# Side-chain changes in a minibinder against a DUF1638 protein

The target was a DUF1638 domain-containing protein from Spirochaetota.

Target sequence: MSIKIISCSIFKNEIRKLIETGELSYQVDFIDSMLHIYPEKLQIVLENYVNRNKHDTIVITYGDCYPYMLDLENQHNIARTPGINCCEIILGHTLYSQLRKEGAFFMMPEWTTRWKEVFKSHLGLTQENAGYLMKEFHTKLIYLDTGLVDIPYKNLENMSDYVGLPYEILSVSLSNLKDSLQSSIEKVRKI

Starting binder: MKSFKEILRKKVEELAEEYKDDEDIVEKVMIRVQFFLKFLGLDEKLSEEEIEELVEIAVKRVQ

Predicted structure:
């Protein structure tokens, strides 16, 4: 009986780094991060994965990404990384909550290069509407730099201009992601 | 389009049109609206009941 990890590809570089350093030594399968935009499709993919691997133990590296995630993660031999979304998973609860209170909108490295596709094509927000919604409820953009790819300054500048918010860069270690994965692995080993 | 509620109403109407032929239209539109709000960090600005009301109105308009 093996432990398998299924993860959003938003963590692909970070999880591969943990594998390279020997801090993680399990099979990891990735699902395209853009699938979050279509939670019904994400649901089908995850449930099919769990069913195909029903005799394995499974760690799910996702936030609360579709309405039946709690039902899925409550099955025996399944654990999910703690955190409401990818940003809380990597920042940890305390720092995530503090920066959210300061009005931060977080940007993971992987989707930052795809921000225009997300905002314009998938969310359907014009520049005027995106600017209005983002400025009404946020004060700043925070790019989460895990140190594994070059900082996409041009994408950040363009998004900053599009929504009318300044951006900051925050260096983030992999320790919270690692700890979340290890605690979830420990949880399923005790089941 | 100069209010949060008007932008959201239009988005919900667009989603209802997208799913107009789906048997589970209310559920599917709810899921997409909740993602839209959560991604933008706006999910605490409306109760689930308020979201449900917007969805039901938009669904009725495409039926």

All structures and outcomes described here came from computation, not from experiment.

## The second helix and the target surfaces along it

The first mutant, K28->R/F39->V, ranked about level with the starting design, which remained the baseline. In the binder's second helix, F39 had rested against target F105, W111, V118, F119 and L123, whereas the smaller valine reached only L123. R28 gave up the lysine's contact with target E40, and binder K38 gained a hydrogen bond to the backbone of target D64. The contacts do not clearly explain why losing so much hydrophobic packing had no net cost.

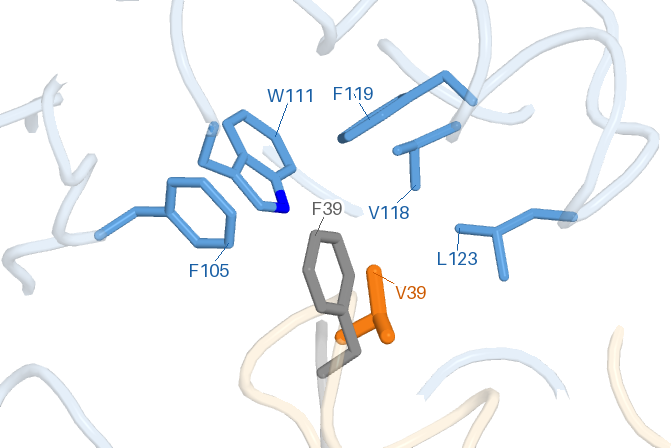
Binder F39->V beside target F105, W111, V118, F119 and L123, with the old side chain gray, the new one orange and target residues blue. Here and below, any dashes link polar atoms that lie close in one sampled model; the discussion ignores those that don't recur across predictions.

With R32->Y/F35->H, the modelled interface deteriorated, and the baseline was kept. Y32 extended the arginine's contact with target Y38 to P39 and E40. H35 still lay against target H36, I37 and P39 and added a hydrogen bond to the H36 backbone. However, binder Y19 lost its hold on target E40, and binder F39 lost target F105. These losses, or the greater polarity at position 35, may have outweighed the new contacts.

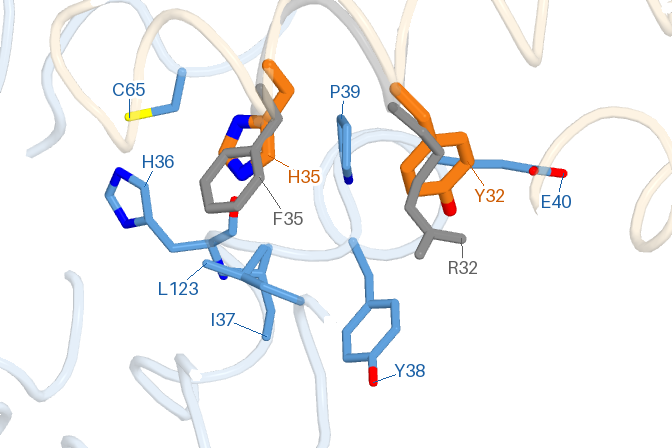
Binder F35->H and R32->Y with target H36, I37, Y38, P39 and E40.

F4->L/I31->N was computed to be favorable and became the baseline. In the first helix, L4 preserved the phenylalanine's contacts with target L133 and F137, so an aromatic ring appeared unnecessary there. In the second, N31 stayed against target P39 and P67 and added a hydrogen bond to Y68, which isoleucine's side chain cannot make. Binder R32 also bonded to the backbone of target I37, while F35 lost target P39. The new polar contacts may account for the gain, although neither change was tested alone.

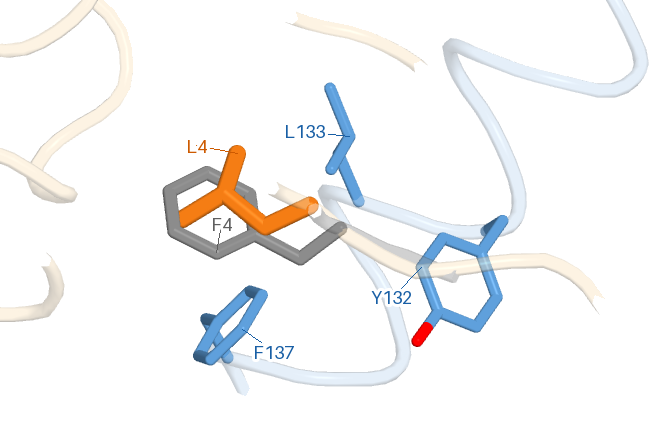
Binder F4->L near target Y132, L133 and F137.

R32->L/F39->W ranked far worse and was discarded. No reliable binding arrangement was predicted, so the new contacts could not be assessed. Leucine could not have reproduced the hydrogen bond from R32 to the backbone of target I37, and tryptophan may have been too bulky for the space F39 occupied among target F105, W111, V118, F119 and L123.

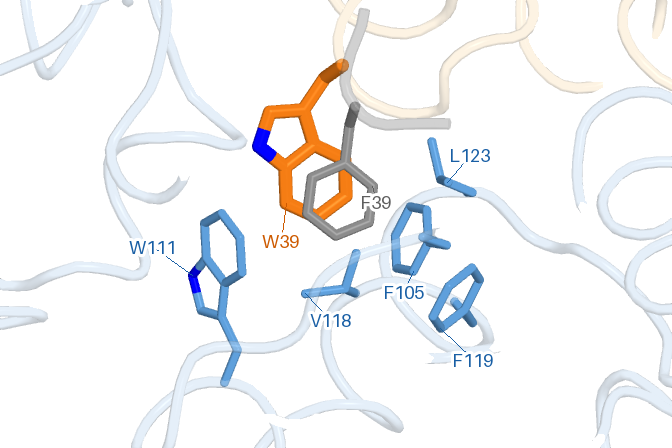
Binder F39->W among target F105, W111, V118, F119 and L123.

The changes E27->Q/N31->D left predicted binding essentially unaltered and were not retained. Q27 only grazed target Y68, to which the glutamate had been hydrogen-bonded. D31, similar in shape to asparagine, kept its own bond to Y68 and its contacts with target P39 and P67. The bond from position 27 therefore seemed dispensable in this setting.

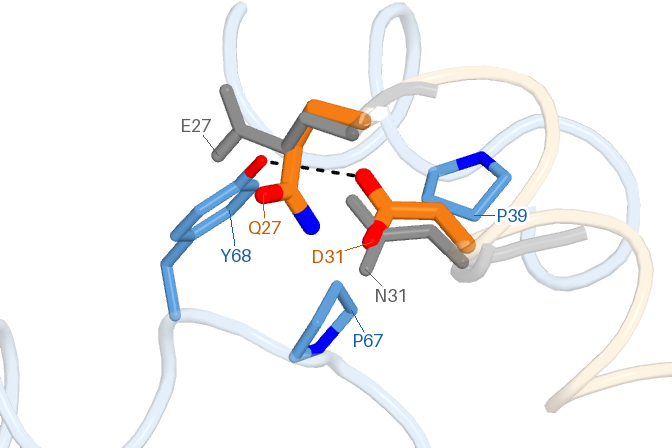
Binder N31->D and E27->Q beside target P39, P67 and Y68.

## The loop after the second helix and the binder's N-terminus

For N31->H/G41->M, predicted binding was stronger, and both changes entered the baseline. H31 exchanged the hydrogen bond to target Y68 for a packing contact while staying against P39 and P67. Loop residue G41 had offered only a backbone hydrogen bond to target R100. Methionine kept that bond and laid its flexible, nonpolar side chain against target R100, F105 and F106. Covering this surface plausibly outweighed the loss of binder F39's contacts with target F105 and F119.

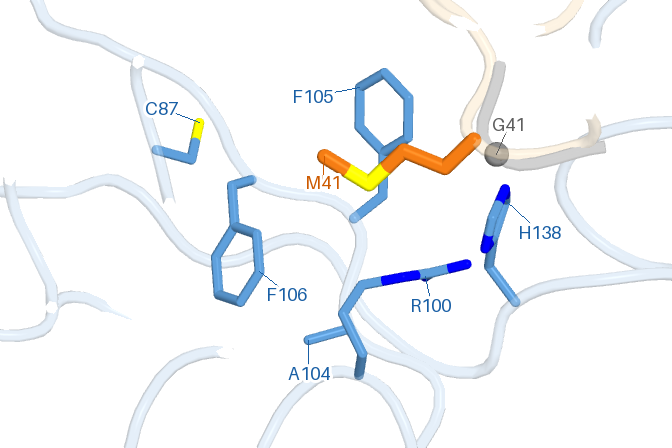
Binder G41->M with target R100, A104, F105, F106 and H138.

The mutant K2->R/L40->N ranked far below this baseline and was set aside. The model could not place it on the target with any certainty. Binder L40, at the end of the second helix, had nestled against target F119, L123 and L125, where a polar amide would probably be poorly accommodated. Binder K2 had formed a salt bridge with target E128 and hydrogen bonds with N129 and Y132. Because arginine preserves the charge, L40->N is the likelier cause.

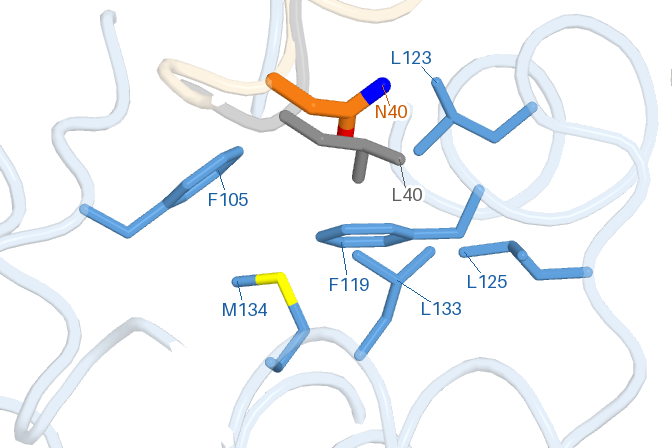
Binder L40->N among target F105, F119, L123, L125, L133 and M134.

K2->M/I51->L was computed to be strongly unfavorable and was dropped. The uncharged M2 lost the salt bridge to target E128 and only brushed N129 and Y132. Position 51, in the third helix, made no lasting contact with the target as either residue. This points to the loss of the lysine, although an effect of L51 on the binder's own fold cannot be excluded.

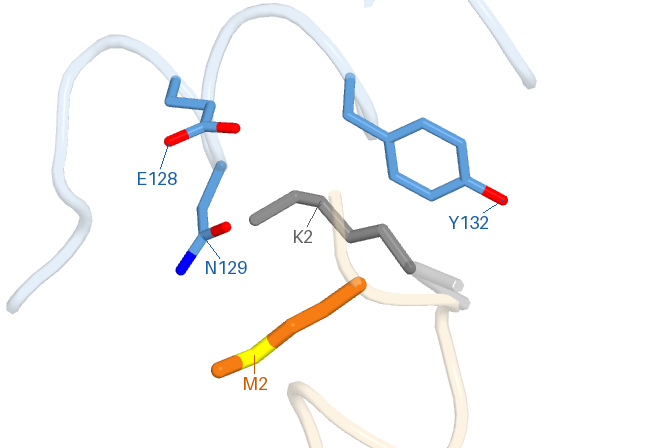
Binder K2->M near target E128, N129 and Y132.

After H31->L/M41->G, the modelled interface deteriorated, so the baseline stood. L31 kept target P39 and P67 but no longer reached Y68. Restoring glycine removed the packing against target R100, F105 and F106 and left only marginal contact with R100 and H138. Binder F39 regained target F105, apparently without making up the difference. The result was consistent with a useful role for M41 but did not separate it from H31.

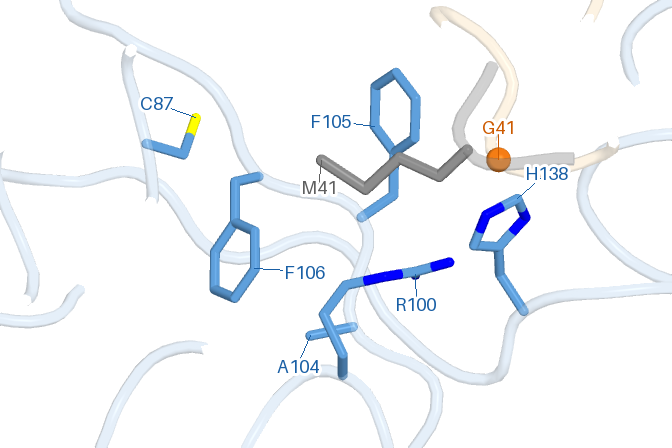
Binder M41->G with target R100, A104, F105, F106 and H138.

Y19->Q/M41->I is expected to hurt binding severely and was not carried forward. It yielded no dependable model of the complex. In the first helix, Y19 had touched and hydrogen-bonded to target E40, which the shorter glutamine might not reach. Isoleucine branches next to the backbone and may have fitted the loop, or the surface at target F105 and F106, less well than methionine.

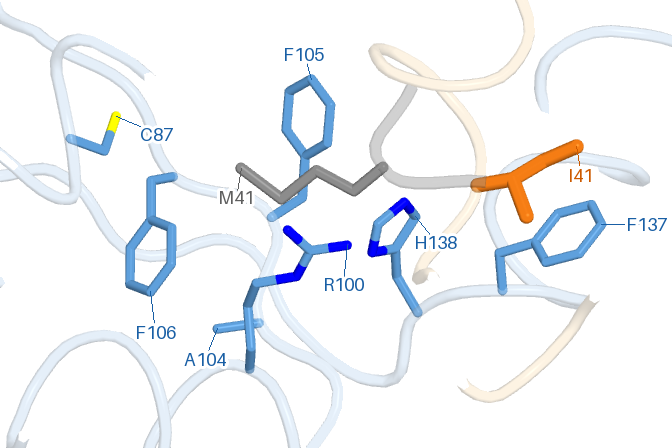
Binder M41->I beside target R100, F105, F106, F137 and H138.

Predicted binding was much weaker for F35->G/L42->Y, and the baseline was again retained. G35 scarcely met target H36, where phenylalanine had covered both H36 and I37. Glycine also tends to destabilize a helix. In the loop, Y42 kept target F137 but lost the leucine's contact with L133. Both changes thus removed nonpolar packing, and a new contact between binder K28 and target E40 evidently did not compensate.

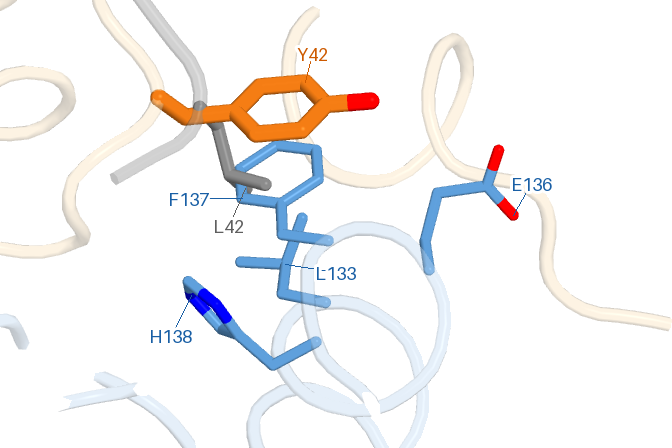
Binder L42->Y near target L133, E136, F137 and H138.

## The first helix and the target segment from H122 to Y132

K11->S/M41->L ranked far worse and was rejected. S11, in the first helix, still made the lysine's hydrogen bond to the backbone of target L123. L41 retained target R100 and F105 but missed F106. Elsewhere, binder K2 lost its salt bridge to target E128, and binder F39 lost target L123. The size of the decline may reflect these combined losses more than either local change.

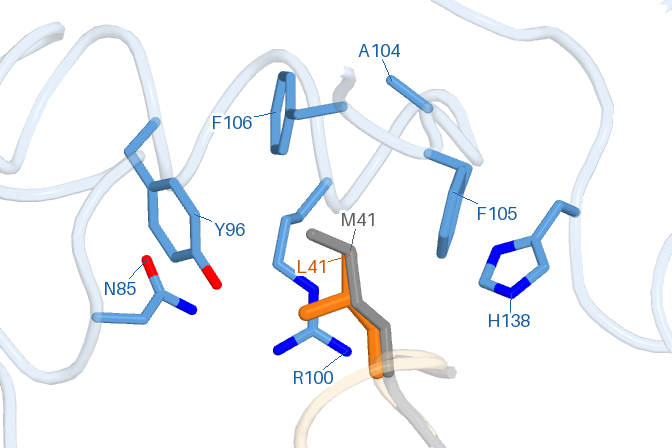
Binder M41->L with target R100, A104, F105, F106 and H138.

With K11->R/E27->L, the modelled interface improved, and this mutant became the baseline. Lysine had bonded to the backbone of target L123. Arginine, with its broader hydrogen-bonding head, engaged the backbones of both H122 and L123 and lay against L123 and G124. L27 gave up the bond to target Y68 and made little contact, which suggests that R11 was the main contributor. Binder K28, F35 and F36 also gained contacts with target E40, L123 and L133, respectively, while binder H31 lost Y68 and R32 lost its bond to I37.

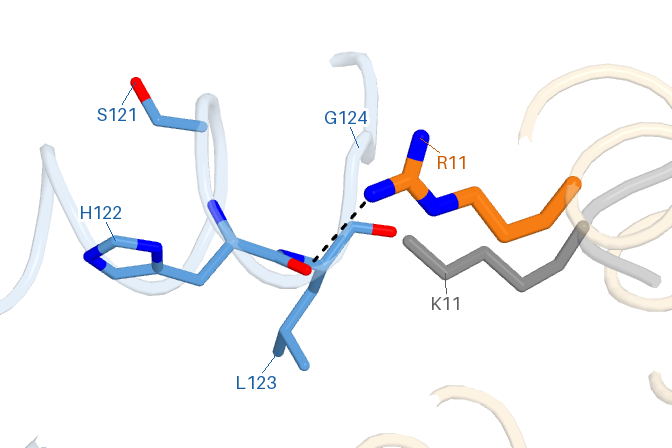
Binder K11->R beside target S121, H122, L123 and G124.

R11->L/F36->Q was computed to be highly unfavorable and was not adopted. L11 still touched target L123 and G124, but its side chain could form no hydrogen bonds. In the second helix, Q36 bonded to the backbone of target H122 and kept L123, yet lost the phenylalanine's contacts with L125 and L133. Despite renewed bonds from binder Y19 to target E40 and from R32 to I37, the pair probably mismatched both sites, placing a nonpolar group by polar backbone and an amide by leucines.

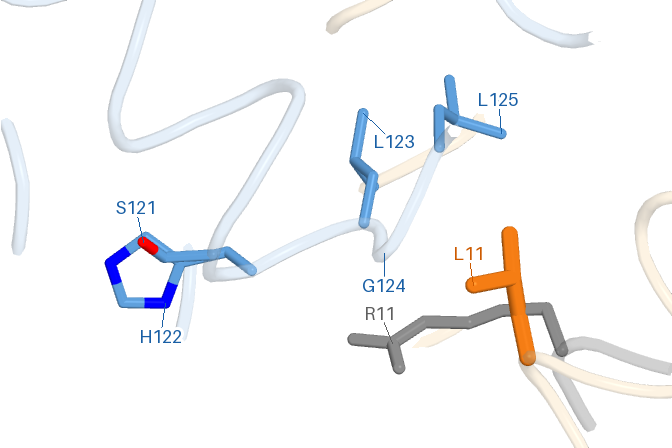
Binder R11->L with target S121, H122, L123, G124 and L125.

K2->E/R32->Y is expected to hurt binding, and the baseline stayed in place. E2 put a negative charge near target E128, lost the salt bridge and barely reached N129 and Y132. Y32 left target I37 and Y38 for L123, bonding to its backbone, while binder R11 lost its bond to target H122 and its packing against L123. Charge repulsion and competition with R11 are both plausible causes.

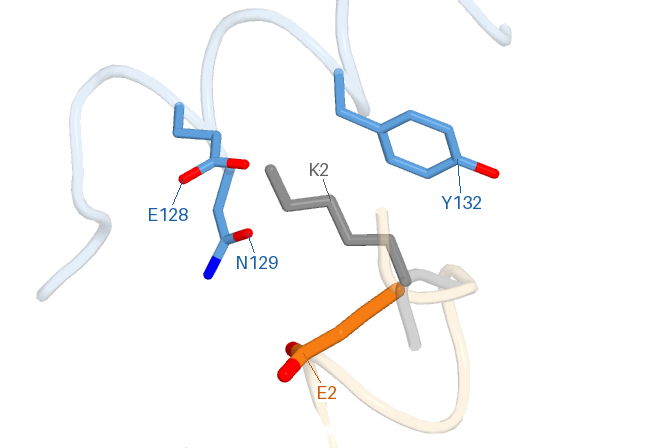
Binder K2->E near target E128, N129 and Y132.

## Contacts with target E40 and F137

K28->R/K45->R made no appreciable difference to the ranking and was not kept. R28 added a salt bridge to the lysine's existing contact with target E40, and R45, in the loop, rested against target F137 as K45 had. The salt bridge brought no evident benefit, perhaps because water competes for such charged groups.

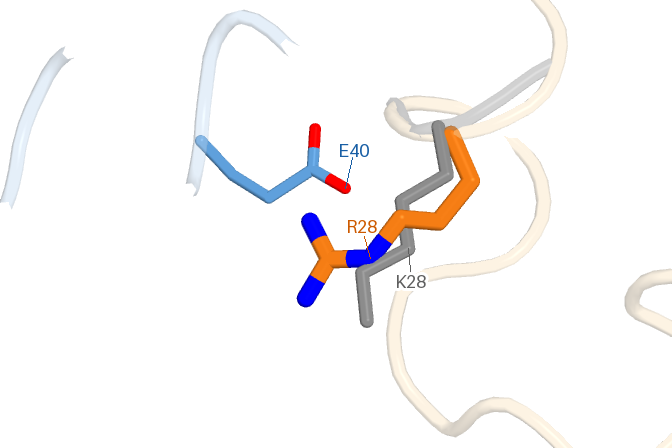
Binder K28->R beside target E40.

## The interface as a whole

The best design carried F4->L/K11->R/E27->L/I31->H/G41->M relative to the start. It ranked far better than the starting binder, and its interface was predicted with confidence.

Final binder: MKSLKEILRKRVEELAEEYKDDEDIVLKVMHRVQFFLKFLMLDEKLSEEEIEELVEIAVKRVQ

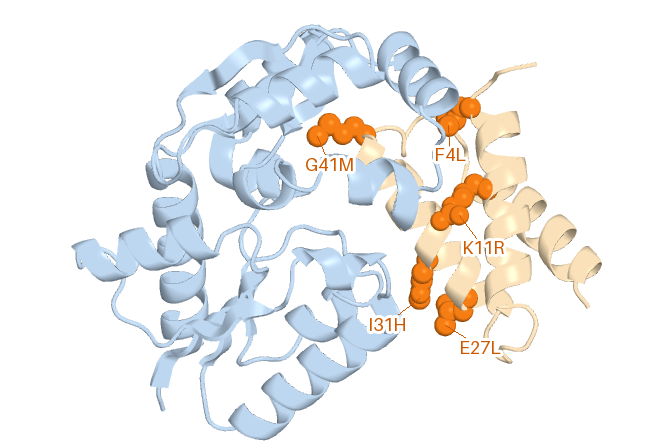
The final complex, with the target pale blue, the binder pale orange and side chains that differ from the start shown as orange spheres.

Since all changes were made in pairs, preferences at single positions remain inferences. The predictions favor a hydrophobic core of binder F35, F36 and L40 around target L123, extending to I37, F119 and L125, with L4, I7 and L42 covering the patch at target L133 and F137. F39 sits against target F105, W111 and V118, although valine was tolerated there. At position 41, they favor a long, unbranched methionine across target R100, F105 and F106.

Among the polar contacts, the predictions favor lysine at binder position 2 opposite target E128, arginine at 11 against the H122 and L123 backbone, and arginine at 32 beside I37 and Y38. Histidine at 31 suited target P39 and P67, with asparagine and aspartate also accommodated, while positions 27, 28 and 45 appeared permissive. The predictions argue against losing the positive charge at 2, leucine or serine at 11, tyrosine or leucine at 32, glycine at 35, polar residues at 35, 36 or 40, tryptophan at 39, branched side chains at 41 and tyrosine at 42.